# Side-chain changes in a minibinder against a LuxR-related regulator

The target is a LuxR C-terminal-related transcriptional regulator from Actinomycetota.

Target sequence: MPEPLLEPLSESETRLLRYLPTNLSVPEIAEELYVAASTAKTHVKHIYGKLGVHSRAEAVERARALGLLAPSSLERR

Starting binder: SLSEAKFAELLAMTPEELEALQQKVRGLPEQLVREADEAGDEEMKRKHEEEKREVMRDFERAKAELAS

Co-folded model of the target and the binder:
């Protein structure tokens, strides 16, 4: 059985995942979520591990393919 | 604790907007504590509890400044 996602994302990871398609840096995402930058960095690493990827671009691509992100062709700041 | 720029954003809100934002934001720090607790990671749980208190303290400070 192919298992690129052995473990579902937590609610906190899902919240952060929604910011990965944006142009915000990880520290900026931390500020938007009102969490410590170190916590955001740790969550990003966990998201990559759960998606089986090694970069932010790969994470966004994989998350869209898995249906974890709403399709968005119009992003407003 | 919040950055200076982020804190200034809080002070630019109405008291009603600030209260609503605090309630919306509160969920994530609580979820981080819960997730650490479920993992049995006492050190991370204490870290997240302290971070939660620091952020909520900043919200309370902003509310106090707007009320004065």
């Amino acid at each position: 059985m192919p298992e690129p996602l052995l473990e579902p994302l937590s609610e906190s990871e899902t919240r952060l995942l929604r910011y990965l398609p944006t142009n915000l840096s990880v520290p900026e995402i931390a500020e938007e979520l009102y969490v410590a930058a170190s916590t955001a960095k740790t969550h990003v690493k966990h998201i990559y591990g759960k998606l089986g990827v090694h970069s932010r671009a790969e994470a966004v691509e994989r998350a869209r393919a898995l249906g974890l992100l709403a399709p968005s062709s119009l992003e407003r700041r | 604790s919040l950055s200076e720029a982020k804190f200034a954003e809080l002070l630019a809100m109405t008291p009603e907007e600030l209260e609503a934002l605090q309630q919306k934001v509160r969920g994530l720090p609580e979820q981080l504590v819960r997730e650490a607790d479920e993992a049995g990671d006492e050190e991370m749980k204490r870290k997240h509890e302290e971070e939660k208190r620091e952020v909520m303290r900043d919200f309370e400070r902003a509310k106090a400044e707007l009320a004065s």

All structures and binding effects described here are predicted, not measured.

## p.Lys6Ile and p.Gln31His

Problem: Binder Lys6 forms a salt bridge with target Glu32 and rests against Glu31 and Tyr34; binder Gln31 touches target Glu11. How does binding shift, if at all, with p.Lys6Ile and p.Gln31His?

Solution: The prediction shifts downward, and the starting design remains the running best. No reliable complex emerges. Isoleucine cannot form the salt bridge, a plausible cost, though histidine may contribute.

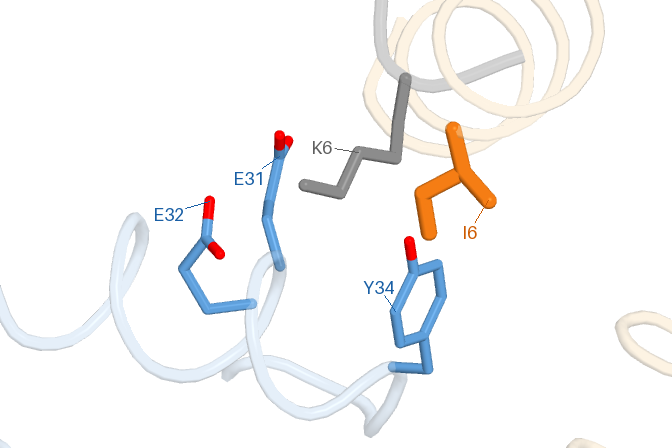
p.Lys6Ile overlaid on the starting pose, with the old side chain gray, the new one orange and target Glu31, Glu32 and Tyr34 blue. Only one of the repeated predictions is pictured each time, with dashes for its possible hydrogen bonds; the discussion ignores those that don't recur across predictions.

## p.Val25Tyr and p.Glu51Lys

Problem: Binder Val25 lies against target Tyr34, and binder Glu51 hydrogen-bonds to target Thr39. Is the variant with p.Val25Tyr and p.Glu51Lys an improvement or a regression?

Solution: A predicted regression, with uncertain placement. Tyrosine may crowd a space suited to valine, and lysine cannot accept a hydrogen bond as glutamate can.

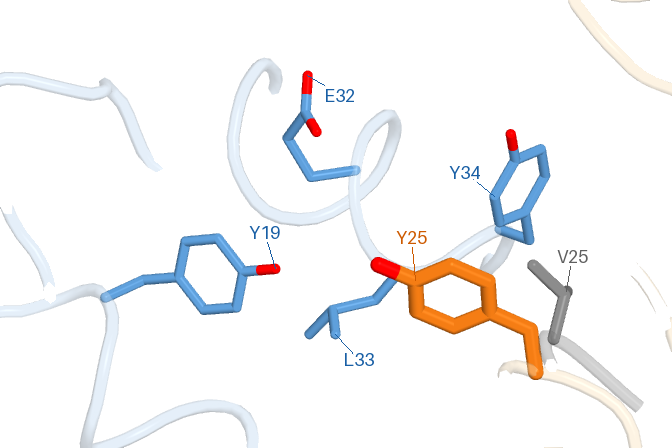
p.Val25Tyr with target Tyr19, Glu32, Leu33 and Tyr34.

## p.Lys24Tyr and p.Val25Asp

Problem: Binder Lys24 grazes target Arg15, while its neighbor Val25 meets target Tyr34. What would you expect p.Lys24Tyr and p.Val25Asp to do to binding strength?

Solution: Probably weaken it. The model finds no dependable arrangement. Aspartate puts a charge where a nonpolar side chain meets the ring, so position 25 may need to be both compact and hydrophobic.

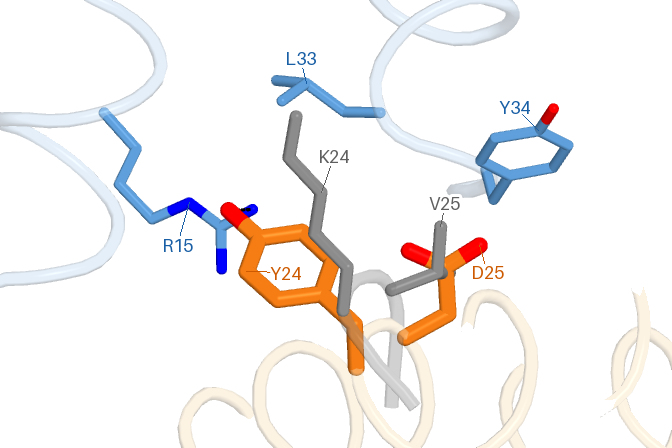
p.Lys24Tyr and p.Val25Asp with target Arg15, Leu33 and Tyr34.

## p.Leu32His and p.Val55Leu

Problem: Binder Leu32 sits against target Thr39 and His43, and binder Val55 against target Tyr34. State how p.Leu32His and p.Val55Leu alter the interaction.

Solution: The computed interaction is diminished, and its geometry is unresolved. A flat, polar imidazole may fit poorly in leucine's place, or the extra carbon at 55 may crowd Tyr34.

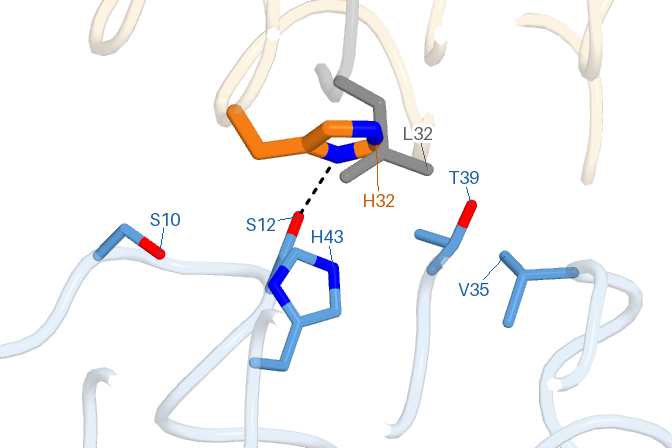
p.Leu32His with target Ser10, Ser12, Val35, Thr39 and His43.

## p.Ser3Asn, p.Gln31Lys and p.Leu32His

Problem: Binder Ser3 brushes target Glu31, binder Gln31 touches target Glu11, and binder Leu32 meets target Thr39 and His43. Before I order p.Ser3Asn, p.Gln31Lys and p.Leu32His together, do they hurt binding?

Solution: Yes, predicted binding suffers, with no trustworthy pose. Lysine could in principle pair with Glu11, but target Arg15 is also nearby. His32 appears in a second losing variant, making it a suspect without isolating it.

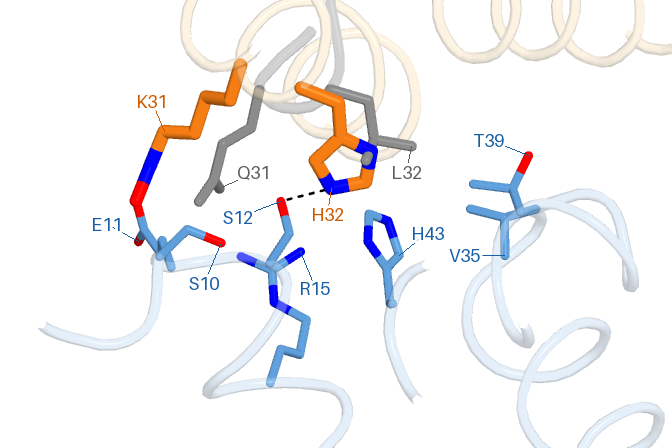
p.Gln31Lys and p.Leu32His with target Ser10, Glu11, Ser12, Arg15, Val35, Thr39 and His43.

## p.Ser3Ala, p.Lys6Glu and p.Lys24Glu

Problem: Binder Ser3 and Lys24 lightly touch target Glu31 and Arg15, respectively, and binder Lys6 pairs with target Glu32. Can you tell me how binding shifts with p.Ser3Ala, p.Lys6Glu and p.Lys24Glu?

Solution: Downward, in the model, which cannot settle on a complex. Glutamate at 6 would face two target glutamates, probably turning attraction into repulsion.

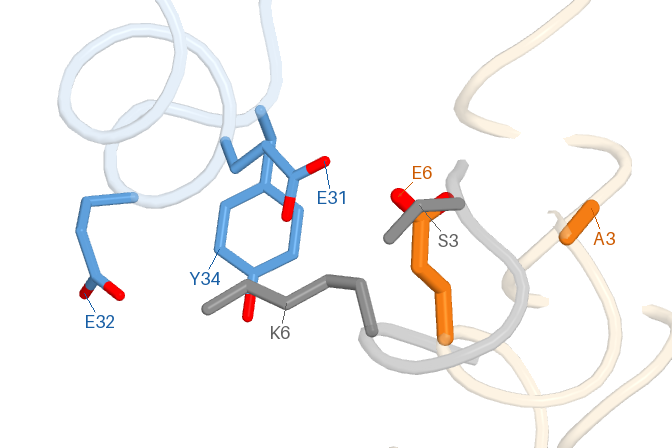
p.Ser3Ala and p.Lys6Glu overlaid on the starting pose, with target Glu31, Glu32 and Tyr34.

## p.Ser3Trp, p.Leu28Asp and p.Leu32Asn

Problem: Binder Ser3 skims target Glu31. Binder Leu28 nestles among target Ser12, Arg15, Leu33 and Val35, and binder Leu32 against target Thr39 and His43. Do p.Ser3Trp, p.Leu28Asp and p.Leu32Asn make an improvement or a regression?

Solution: A regression is predicted, and new contacts cannot be assigned. Losing both leucines removes much nonpolar surface, which a possible pairing of Asp28 with Arg15 may not repay.

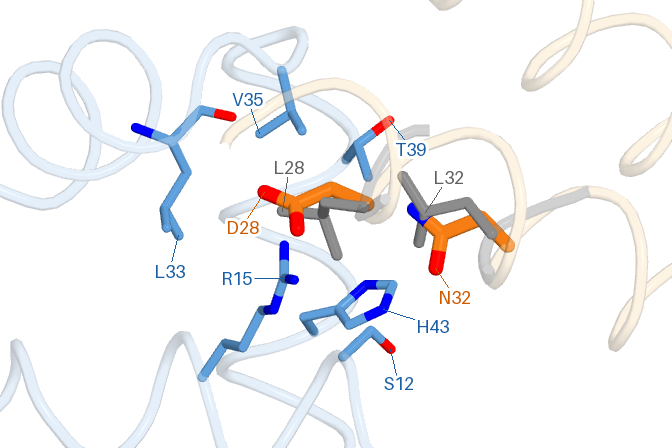
p.Leu28Asp and p.Leu32Asn overlaid on the starting pose, with target Ser12, Arg15, Leu33, Val35, Thr39 and His43.

## p.Lys6Tyr, p.Leu32Phe and p.Glu51Val

Problem: Binder Lys6 bridges to target Glu32, while binder Leu32 touches target Thr39 and His43, and binder Glu51 hydrogen-bonds to that threonine. What should p.Lys6Tyr, p.Leu32Phe and p.Glu51Val do to binding?

Solution: They are expected to weaken it, so the starting design still leads. The pose is doubtful. Added hydrophobic surface apparently cannot replace a salt bridge and a hydrogen bond, and phenylalanine may be too bulky.

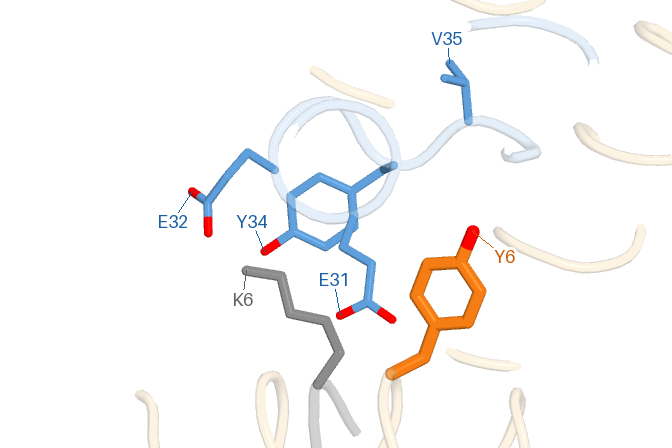
p.Lys6Tyr overlaid on the starting pose, with target Glu31, Glu32, Tyr34 and Val35.

## p.Leu28Asn, p.Gln31Ser and p.Asp37Glu

Problem: Binder Leu28 contacts target Ser12, Arg15, Leu33 and Val35; binder Gln31 touches target Glu11; binder Asp37 has no lasting target contact. State how p.Leu28Asn, p.Gln31Ser and p.Asp37Glu alter the interaction.

Solution: The predicted interaction is enhanced, and this variant becomes the running best, carrying all three changes forward. Asn28 lies against target Arg15 and hydrogen-bonds to it and to the Leu33 backbone. Ser31 hydrogen-bonds to target Glu11 and Arg15, while Glu37 makes no steady contact.

Binder Arg34 also gains a salt bridge with target Glu11, and binder Glu35 a hydrogen bond to that residue's backbone. Small, neutral polar side chains seem to suit this charged patch, though no single change can be credited.

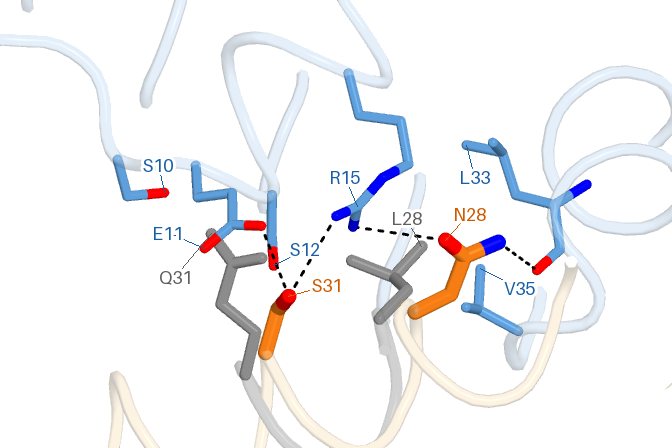
p.Leu28Asn and p.Gln31Ser with target Ser10, Glu11, Ser12, Arg15, Leu33 and Val35.

## p.Lys24Arg and p.Glu35Asp

Problem: Binder Lys24 now has no steady target contact. Binder Glu35 hydrogen-bonds to target Ser10 and Ser12 and the backbone of Glu11 and Ser12, despite Glu11's like charge. Before I order p.Lys24Arg with p.Glu35Asp, does the pair hurt binding?

Solution: Yes, predicted binding suffers badly, and no convincing complex forms. Both changes preserve charge, but aspartate is one carbon shorter and may not reach those partners.

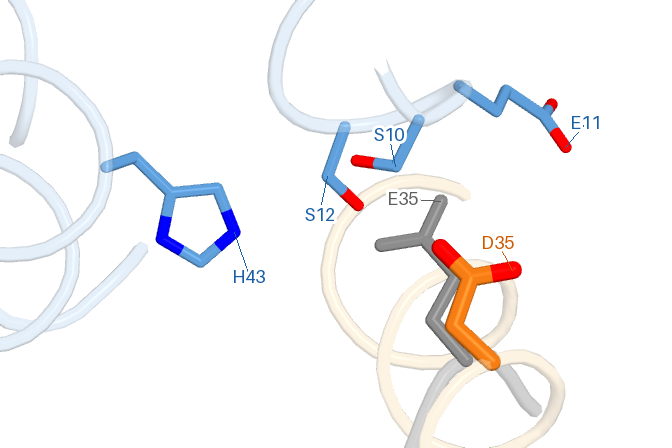
p.Glu35Asp overlaid on the running best's pose, with target Ser10, Glu11, Ser12 and His43.

## p.Lys24Ile and p.Ser68Ala

Problem: Neither binder Lys24, in the second helix, nor Ser68, at the binder's C-terminus, steadily touches the target. How does binding shift, if at all, with p.Lys24Ile and p.Ser68Ala?

Solution: The prediction shifts sharply downward, leaving the pose uncertain. Contacts do not explain this. Isoleucine favors helices less than lysine does, so an effect on the binder's own structure is possible.

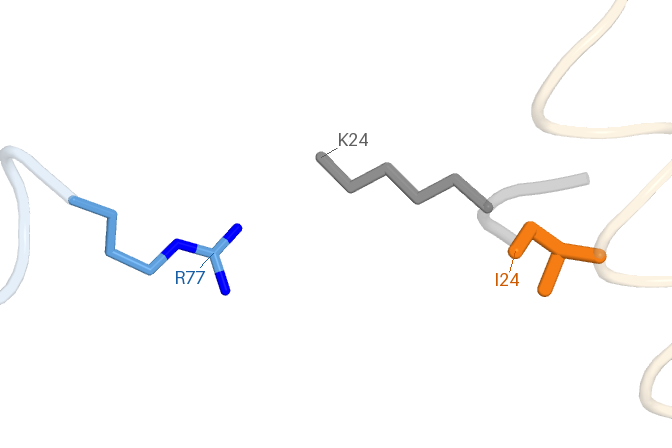
p.Lys24Ile overlaid on the running best's pose, with target Arg77.

## p.Lys6Asn and p.Glu35Asn

Problem: Binder Lys6 pairs with target Glu32, and binder Glu35 hydrogen-bonds along target Ser10 to Ser12. Is the variant with p.Lys6Asn and p.Glu35Asn an improvement or a regression?

Solution: A large predicted regression, without a reliable pose. Asparagine at 35 removes the like charge near Glu11 but, as with aspartate, probably lacks the reach. The salt bridge at 6 is also forfeited.

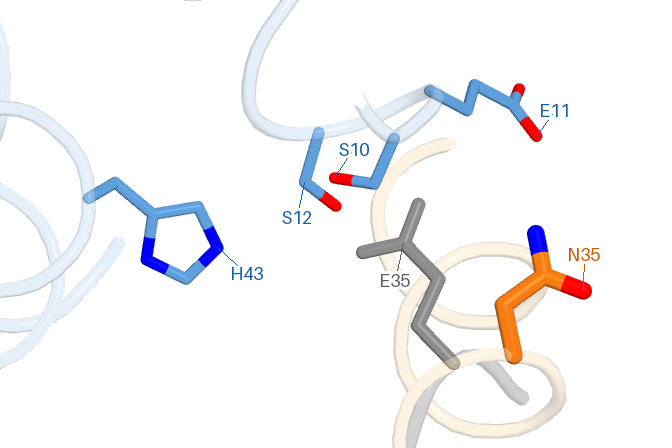
p.Glu35Asn overlaid on the running best's pose, with target Ser10, Glu11, Ser12 and His43.

## p.Leu2Ile, p.Ser31Asn and p.Phe59Val

Problem: Binder Leu2 and Phe59 both press against target Tyr34, and binder Ser31 hydrogen-bonds to target Glu11 and Arg15. What would you expect from p.Leu2Ile, p.Ser31Asn and p.Phe59Val?

Solution: Probably much weaker binding. The model cannot place the binder securely. Valine may leave a gap beside Tyr34, and asparagine may be too large for serine's position.

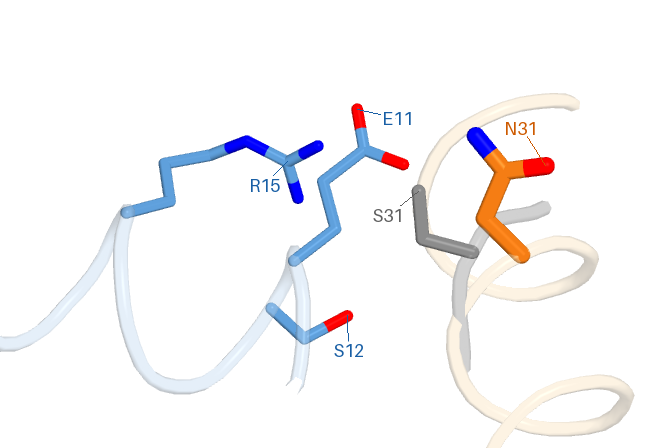
p.Ser31Asn with target Glu11, Ser12 and Arg15.

## p.Pro29His and p.Ser68Ala

Problem: Binder Pro29, in the second helix, and the terminal Ser68 both lack steady target contacts. State how p.Pro29His and p.Ser68Ala alter the interaction.

Solution: The computed interaction is greatly enhanced, and both changes enter the new running best. His29 hydrogen-bonds to the backbone of target Tyr34 and leans on Val35, while Ala68 has no steady contact. Binder Asn28 loses its bond to the target Leu33 backbone, and binder Leu32 loses a contact with target Val35.

Histidine is the likelier cause, although it is not tested alone. It adds contacts, and replacing proline restores a backbone NH that may steady the helix. Ala68's presence here also suggests that Ile24 is the problem in their earlier pairing.

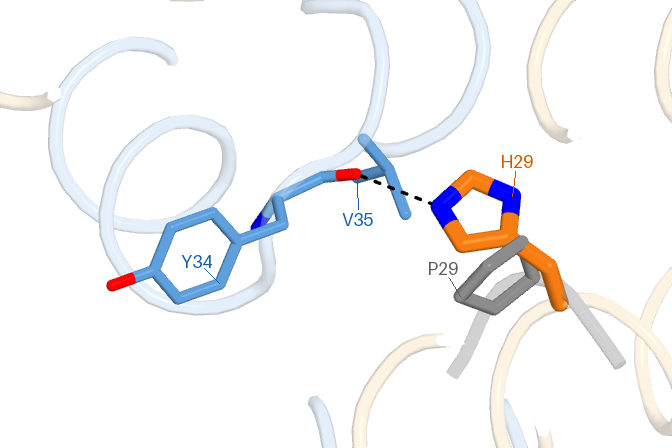
p.Pro29His with target Tyr34 and Val35.

## p.Leu21Tyr and p.Phe59Tyr

Problem: Binder Leu21 and Phe59 both rest on target Tyr34. Before p.Leu21Tyr and p.Phe59Tyr go on the order sheet, do they hurt binding?

Solution: Yes, severely, according to the prediction, which yields no dependable complex. A larger ring and two added hydroxyls may disrupt the snug, nonpolar surroundings of Tyr34.

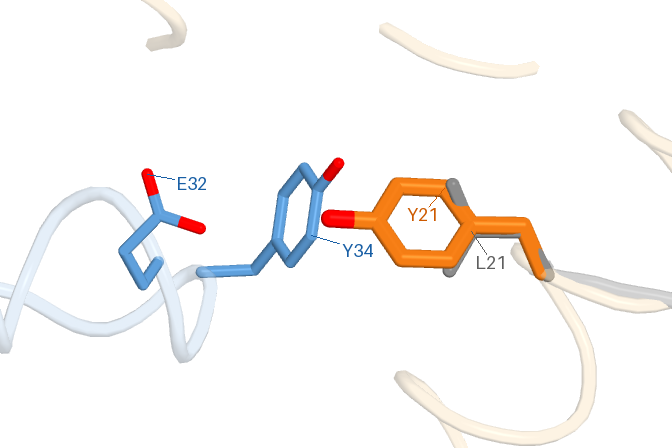
p.Leu21Tyr overlaid on the running best's pose, with target Glu32 and Tyr34.

## p.Lys47Glu, p.Glu51Leu and p.Phe59Asp

Problem: In the binder's third helix, Lys47 hydrogen-bonds to target Ser38, Glu51 hydrogen-bonds to target Thr39, and Phe59 meets target Tyr34. How does binding shift with p.Lys47Glu, p.Glu51Leu and p.Phe59Asp?

Solution: Steeply downward in the prediction, with the arrangement unresolved. Position 47 loses its donor, 51 loses its acceptor, and 59 brings a charge into a hydrophobic cluster; any could contribute.

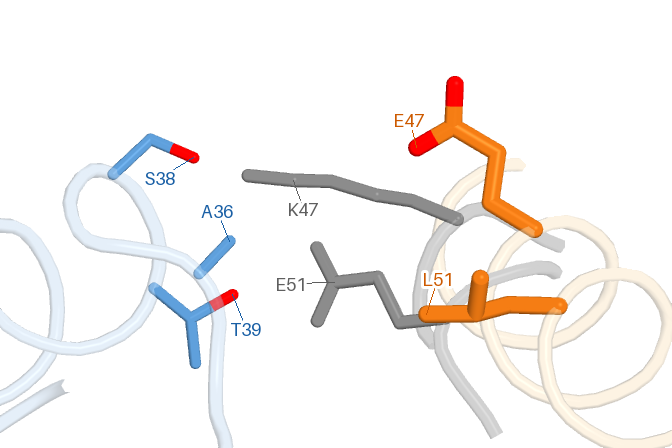
p.Lys47Glu and p.Glu51Leu overlaid on the running best's pose, with target Ala36, Ser38 and Thr39.

## The overall best design

The best design carries p.Leu28Asn, p.Pro29His, p.Gln31Ser, p.Asp37Glu and p.Ser68Ala. It is predicted to bind far better than the start, and its interface is modelled with confidence.

Final binder: SLSEAKFAELLAMTPEELEALQQKVRGNHESLVREAEEAGDEEMKRKHEEEKREVMRDFERAKAELAA

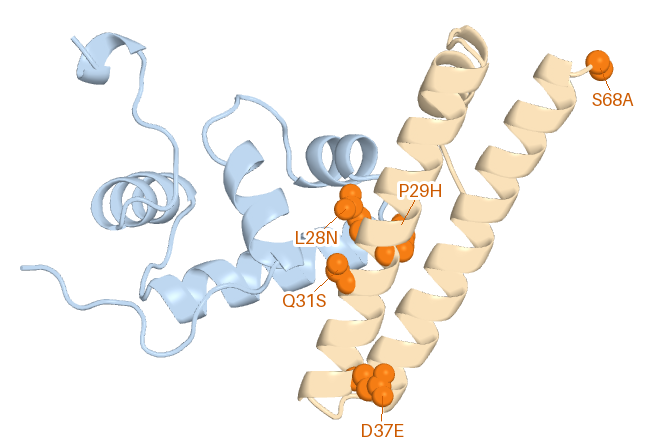
The final complex, with the target pale blue, the binder pale orange and side chains that differ from the start as orange spheres.

## What this target wants from a binder

Since changes come in groups, preferences at single positions are inferences. The predictions favor surrounding target Tyr34 with nonpolar side chains, here binder Leu2, Leu21, Val25 and Phe59, and reaching its backbone with His29. Binder Lys6 supplies a positive charge for target Glu32, while binder Ser3 hydrogen-bonds to target Glu31.

At target Glu11 and Arg15, they favor small, neutral hydrogen-bonding partners, binder Ser31 and Asn28, supported by Arg34's salt bridge. Binder Glu35 appears to need its full length to reach target Ser10 and Ser12. Around target Ser38, Thr39 and His43, they favor keeping binder Leu32 and His48 for packing, and Lys47 and Glu51 for hydrogen bonds.

They disfavor variants that add bulk or charge around target Tyr34, remove the positive charge at binder position 6, shorten 35, or replace Leu32 or Glu51. Every variant replacing binder Lys24 also fares worse, so even a residue without steady target contacts deserves caution.